Interviewer: The target is a YCII-related domain-containing protein from Micrococcales: MAQEYVVLLHGDERVWAEAEEAARATAYAAHGRFVEQCEERGHTITGGAELAPAGTSLLVRVPEVGGAPVVTDGPFLETVEQLGGYYQVRTDDVHDLARLVAGLLLGPEDGTVEIRPVVTEGETEAAGADVAARATADA

The starting nanobody, numbered sequentially along its chain, is: EVQLVESGGGLVQTGGSLRLSCTASGSISNFLYIGWYRQVPGTQYELVAGIIPMGFIKYEDSVKGRFTISRDNAKNTLYLQMNSLKPEDTGMYYCAGKEFSEKEMSWGQGTQVTVSS

The predicted pose of the binder on its target:
């Protein structure tokens, strides 16, 4: 049965910003090959986008229960790697998807890709309102 | 089901310019990839220019430097600016792409481009 995953593309924004045009073009071409390979191997891409730099994001929190929201600029974490893009992919072979994702890491940007399953309707032991039921599903 | 409608084709002299437009019935942002294809007399379609959301733009070698693909998400429109046109650019031009989650390409009806010598 096919399951939905989010493919989270983390990378060093400074390395990306400082890369030569040819190196960025190579990275973008790897995404073109990834899309083609997904089509060929039965991985259905259901969404995706390149994201603007993390510093352009808005961070929203409510520090006190019932209190006023506080809005500040990103990034969320002061880390070397920041989220730069994502795909949503439906597949019945996440390990094959992982092999294709490795092709995205051969570019100039030194990054990490995280593939995380989406919680879906109908799972008996998956995430939900009950923390205890969730804990037993992880066993 | 998304519909793609092309416009902007016509007759132009060698060295001239045309701007093709493709309007989608749904959001242009829903496409995994979208681009312009052309059919030279015969049966083969060739990709002229294409774009994916992750920023990859691909041009067929013979049009690089002369054609520019772009999009306006607010207007749900894909454009092809064609400069320095040559007689060999003559053909039927199609807007086509594949939406996220879909297995099949969506194709427009085509717009004719004729470059006279």

Designer: Every structure and binding change here is a computational prediction, not an observation.

Interviewer: Suppose the starting design acquires Leu32Ile + Gly55Glu. Which way would binding move?

Designer: Sharply downward, the model predicts. Originally, CDR1's Leu32 rests against target Val35 and Ile45, while CDR2's Gly55 grazes target Tyr28 and Glu50. The variant has no reliable pose. A glutamate near Glu50 might be repelled, but neither swap is tested separately.

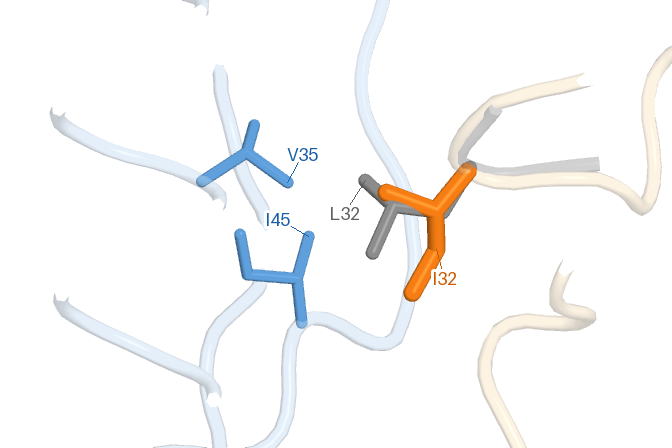
Leu32Ile is overlaid on the earlier pose near target Val35 and Ile45, with the old side chain gray, the new one orange and target residues blue. In every panel, a dashed line is a polar contact in that particular model; some don't hold up in repeat predictions, and the text doesn't count them.

Interviewer: Is the Leu32Met + Tyr33Ser variant a weaker or stronger partner?

Designer: Weaker, by prediction. The binder's Tyr33 lies against target Glu39 and hydrogen-bonds to it. Serine may be too short to do that, and methionine reshapes the neighboring hydrophobic contact, but the pose is too uncertain to confirm either explanation.

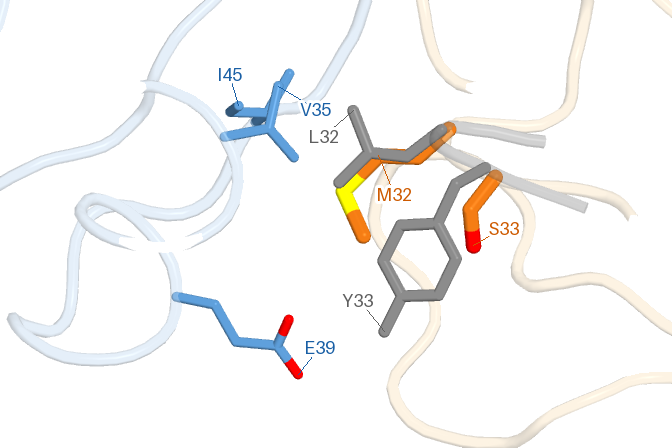
Leu32Met + Tyr33Ser is shown with target Val35, Glu39 and Ile45.

Interviewer: If we introduce Phe56Val + Phe100Thr, should we expect improvement?

Designer: No, expect a steep decline. CDR2's Phe56 covers the target helix at Tyr28, Ala29 and Gly32, and CDR3's Phe100 lies along the strand from Ile45 to Gly48. Glycines leave exposed backbone that can suit a flat ring. Both rings go at once here, and no convincing pose remains.

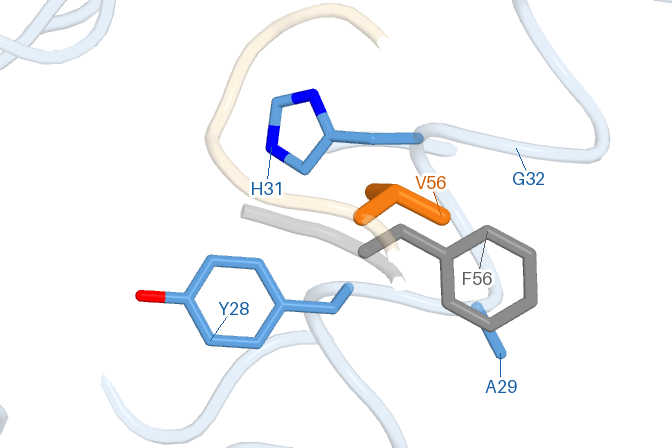
Phe56Val is shown with target Tyr28, Ala29, His31 and Gly32.

Interviewer: Should I expect Phe100Leu alone to leave binding intact, or change it?

Designer: Change it, much for the worse, in the model. Phenylalanine spans target Ile45, Thr46, Gly47 and Gly48, whereas leucine yields no trustworthy placement. Hydrophobicity alone apparently isn't enough, and the ring's shape probably matters.

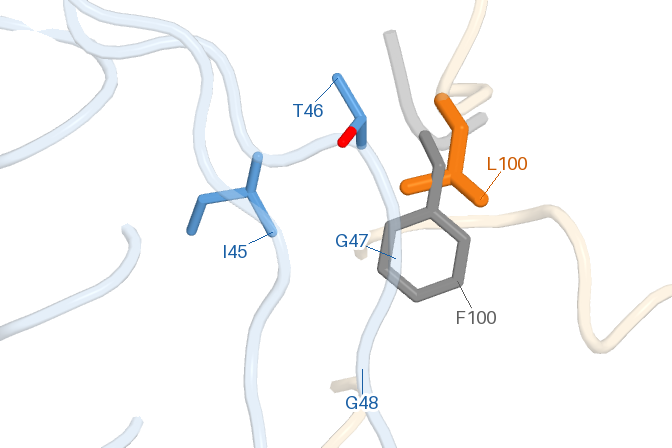
Phe100Leu is overlaid on the earlier pose beside target Ile45 through Gly48.

Interviewer: Where would Pro53Val take binding?

Designer: Upward, the prediction says. CDR2's Pro53 only skims target Gly48, Ala49 and Glu50. Valine settles against target Gly48 and Tyr87 and forms a backbone hydrogen bond with Glu50. Unlike proline, it has a backbone NH to donate, so both packing and backbone chemistry could contribute. This becomes the running best.

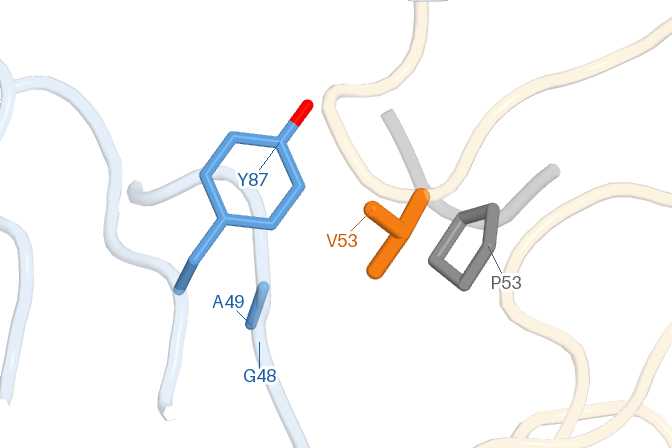
Pro53Val is shown with target Gly48, Ala49 and Tyr87.

Interviewer: Does Met54Thr make a weaker or stronger partner?

Designer: Far weaker, as computed. CDR2's Met54 reaches between the target's helix and strands, touching Leu9, His31, Ala49, Glu50 and Gly85 through Tyr87. Threonine hydrogen-bonds to His31 and Tyr87 but nestles only against Tyr87. Those bonds evidently can't replace a long, flexible side chain filling the space.

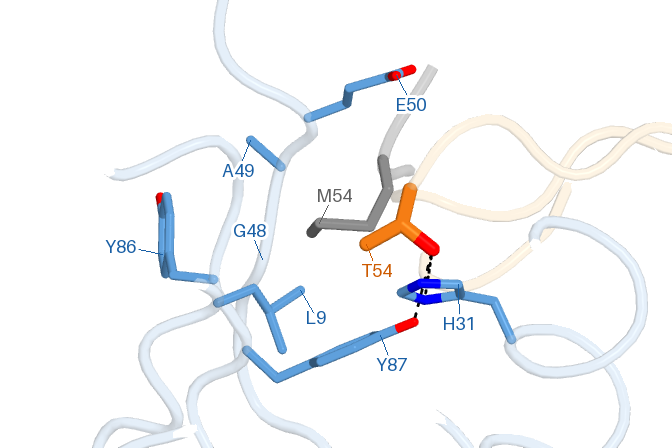
Met54Thr is shown among target Leu9, His31, Ala49, Glu50, Tyr86 and Tyr87.

Interviewer: Would Gly50Pro + Phe100Tyr improve the binder?

Designer: No, a large decline is expected. The binder's Gly50, in CDR2, just brushes target Tyr28, and Phe100 covers the strand. Proline could strain the binder's backbone, or tyrosine's hydroxyl could disturb the ring's fit. Without a dependable pose, I can't distinguish them.

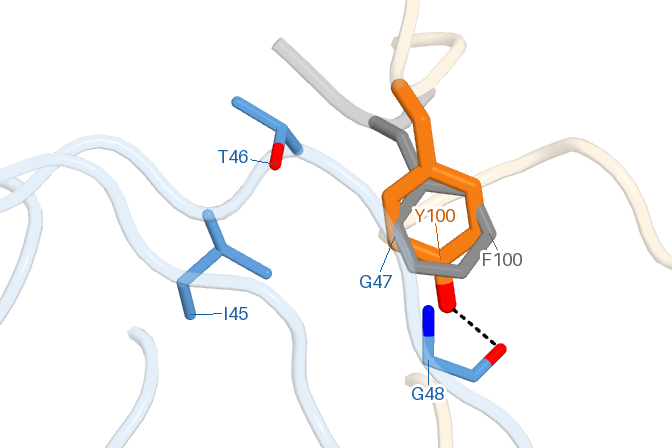
Phe100Tyr is shown with target Ile45 through Gly48.

Interviewer: Does Val53Phe + Phe56Asp preserve binding or alter it?

Designer: It alters it for the worse, computationally. Phe53 touches target Gly48, Ala49 and Tyr87 but lacks valine's backbone bond to Glu50. In the running best, Phe56 sits against target Trp16, Ala27, Tyr28 and His31, while Asp56 meets Tyr28, Ala29 and Gly32. Binder Lys58 gains a salt bridge to target Glu36, and binder Ser101 contacts target Thr46. Losing the bond or the ring at 56 may outweigh those gains.

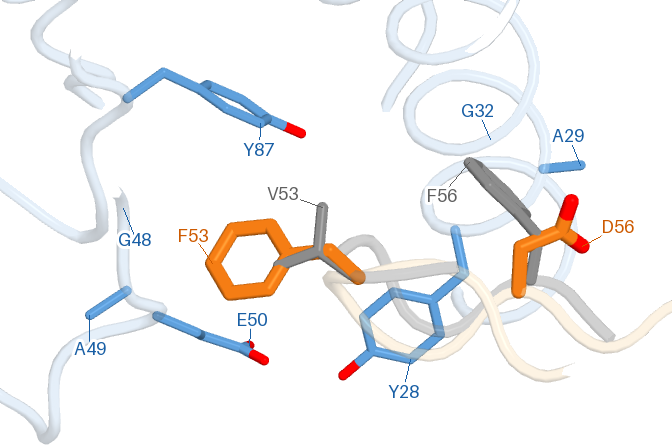
Val53Phe + Phe56Asp is shown near target Tyr28, Ala29, Gly32, Gly48 and Tyr87, with the old binder overlaid on the new pose.

Interviewer: If the running best acquires Leu32His + Ser101Val, which way does binding go?

Designer: Steeply down, by prediction. Histidine puts a polar ring where leucine meets target Val35 and Ile45. CDR3's Ser101 makes a backbone hydrogen bond with target Ile45, which branched valine might hinder. The model finds no settled pose, so both ideas are conjecture.

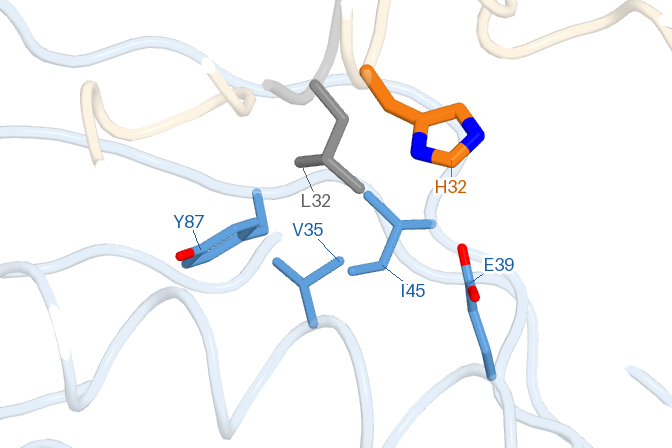
Leu32His is shown with target Val35, Glu39, Ile45 and Tyr87.

Interviewer: With Val53 now in the binder, is Phe100Leu weaker or stronger?

Designer: Much weaker again, in the prediction. Phenylalanine's contacts with target Ile45 through Gly48 give way to an uncertain placement. Val53 apparently can't compensate for the missing ring.

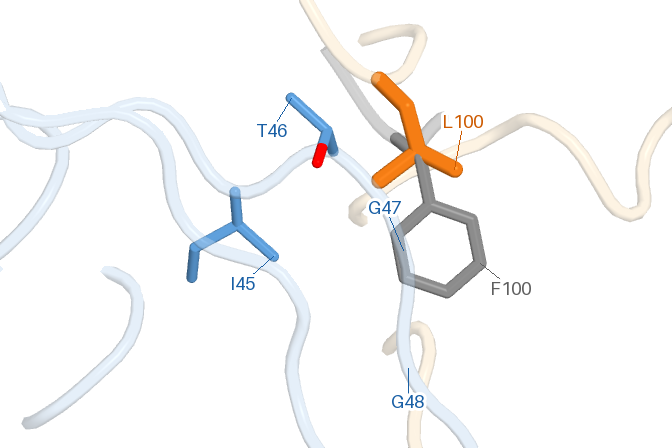
Phe100Leu is shown beside target Ile45 through Gly48.

Interviewer: Should we expect improvement from Phe56Arg?

Designer: No, expect no meaningful change. Arginine gives up the ring's contacts with target Trp16, Ala27 and His31, but still leans on Tyr28, hydrogen-bonds to it and forms a salt bridge with Glu50. Binder Tyr33 also regains its bond to target Glu39. Polar gains seem to balance lost packing, and the running best keeps Phe56.

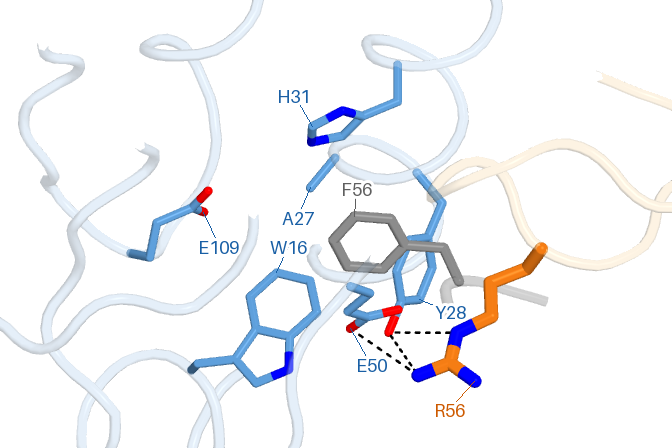
Phe56Arg is shown with target Trp16, Ala27, Tyr28, His31 and Glu50.

Interviewer: Will Leu32Thr + Ser101Gly leave binding intact, or change it?

Designer: Change it for the better, the model suggests. Thr32 keeps leucine's contact with target Ile45 but loses Val35. Gly101 retains the backbone bond to Ile45, so that bond needs no side chain. The contacts don't explain the gain, and neither swap can take sole credit. Both enter the running best.

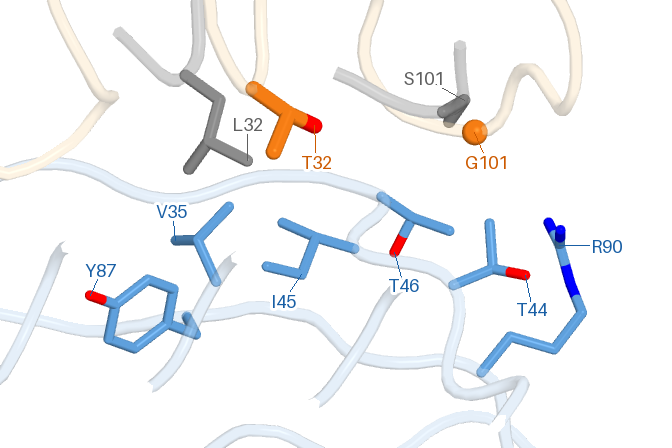
Leu32Thr + Ser101Gly is shown near target Val35, Thr44, Ile45 and Thr46.

Interviewer: Which direction does binding move with Ile52Tyr + Met105Lys?

Designer: Upward, as modelled. CDR2's Ile52 touches the target helix at Gly32 and Val35. Tyrosine keeps both and extends to Glu36, resting against it and forming a hydrogen bond. Position 105, in CDR3, has no lasting target contact with either residue. Tyr52 is the likelier contributor, though it isn't tested alone. The running best takes both.

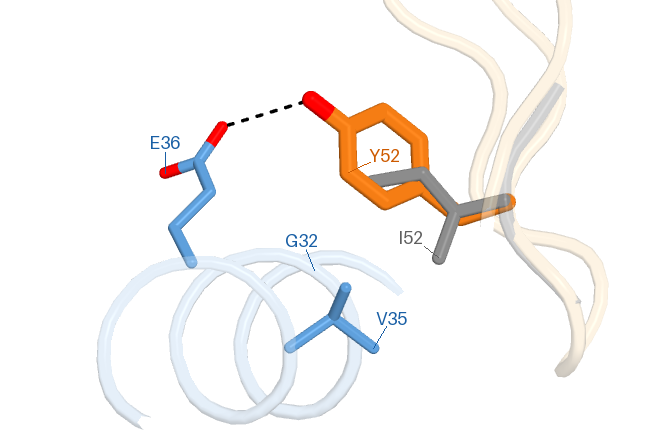
Ile52Tyr is shown with target Gly32, Val35 and Glu36.

Interviewer: Is Phe56Leu + Phe100Trp a weaker or stronger partner?

Designer: Far weaker, it's predicted. Leu56 keeps target Tyr28 but loses Ala29 and Gly32, which Phe56 covers in the running best. Trp100, despite its size, touches only target Thr46 and Gly47, losing Ile45 and Gly48. Both patches shrink, so either swap could be responsible.

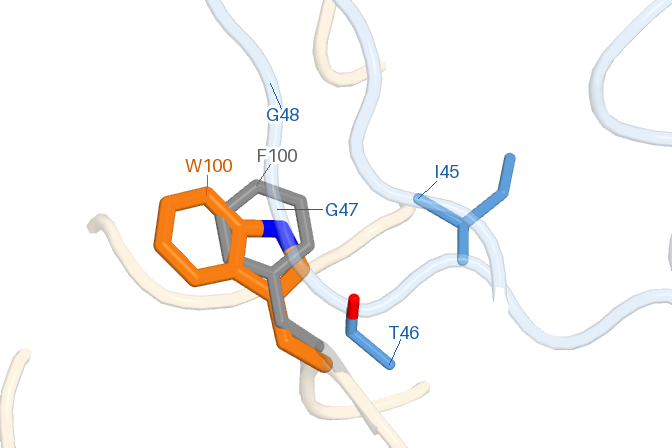
Phe100Trp is shown with target Ile45 through Gly48.

Interviewer: If we introduce Gly55Tyr, should the binder improve?

Designer: No, expect a decline. Glycine scarcely reaches target Tyr28, while tyrosine presses against Glu50. Meanwhile, binder Tyr52 loses target Gly32, and binder Met54 loses target Gly48. Extra bulk, or the loss of glycine's backbone freedom, may shift the loop and unseat its neighbors.

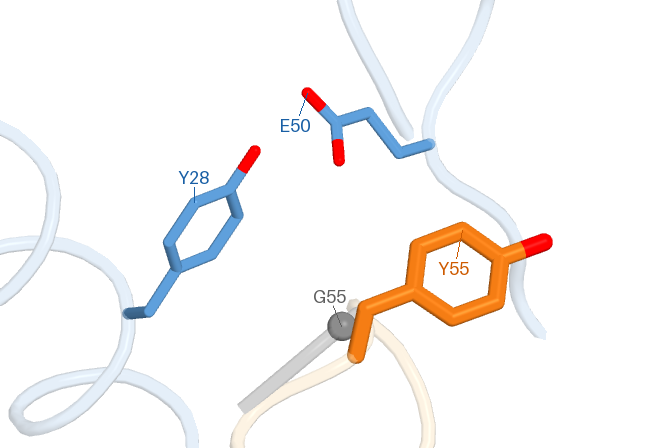
Gly55Tyr is shown with target Tyr28 and Glu50.

Interviewer: Should Thr32Ile + Phe100Tyr leave binding as it is, or change it?

Designer: Change it, with a large predicted loss. Ile32 adds target Val35 to threonine's Ile45 contact. Tyr100 still lies along target Ile45 through Gly47, but hydrogen-bonds to Gly48's backbone where phenylalanine simply rests against it. Binder Val53 loses target Gly48 and Tyr87, and binder Met54 also loses Gly48. The hydroxyl may push CDR2 aside, although Ile32 could contribute too.

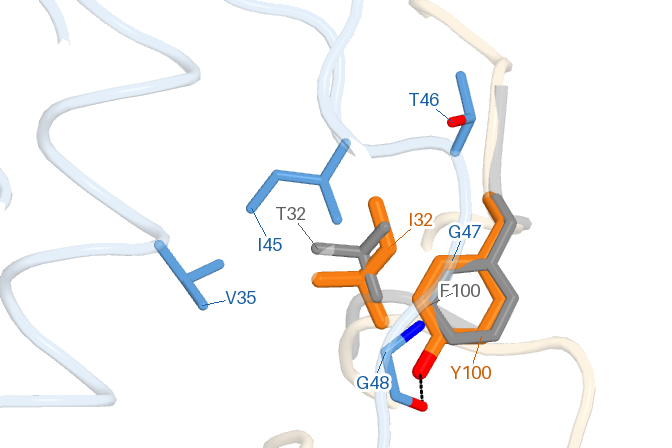
Thr32Ile + Phe100Tyr is shown with target Val35 and Ile45 through Gly48.

Interviewer: Which design is best overall?

Designer: The one carrying Leu32Thr + Ile52Tyr + Pro53Val + Ser101Gly + Met105Lys. It is predicted to bind far better than the start, with a confidently modelled interface. Its sequence is: EVQLVESGGGLVQTGGSLRLSCTASGSISNFTYIGWYRQVPGTQYELVAGIYVMGFIKYEDSVKGRFTISRDNAKNTLYLQMNSLKPEDTGMYYCAGKEFGEKEKSWGQGTQVTVSS

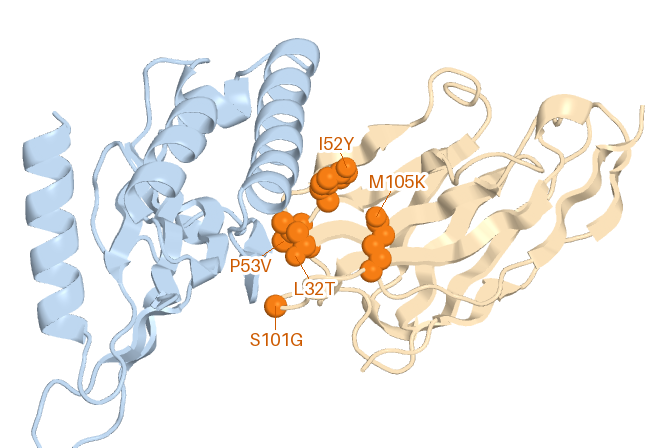
The whole final complex shows the target in pale blue and the binder in pale orange, with side chains that differ from the start as orange spheres.

Interviewer: What does this target want from a binder?

Designer: The predictions favor close packing across its helix and the neighboring strands. On the strands, keep binder Phe100 over target Ile45 through Gly48, and a long hydrophobic Met54 reaching target Leu9, His31 and Tyr87. Val53 suits target Gly48 and Tyr87, although its backbone bond to Glu50 isn't evident in the final complex. Binder Thr32 touches target Ile45, and Gly101 bonds to that residue's backbone, though these two are supported only as a pair.

On the helix, the predictions favor tyrosines and lysines facing the acidic residues: binder Tyr52 and Lys58 at target Glu36, and binder Tyr33 and Lys98 at target Glu39. Position 56 takes phenylalanine against target Tyr28, or arginine about equally well.

They argue against shortening Met54 to threonine, adding bulk at Gly55, or replacing Phe100. Every variant lacking that phenylalanine fares much worse, although only leucine is tested alone. Above all, avoid trading close packing at 54 or 100 for a new hydrogen bond.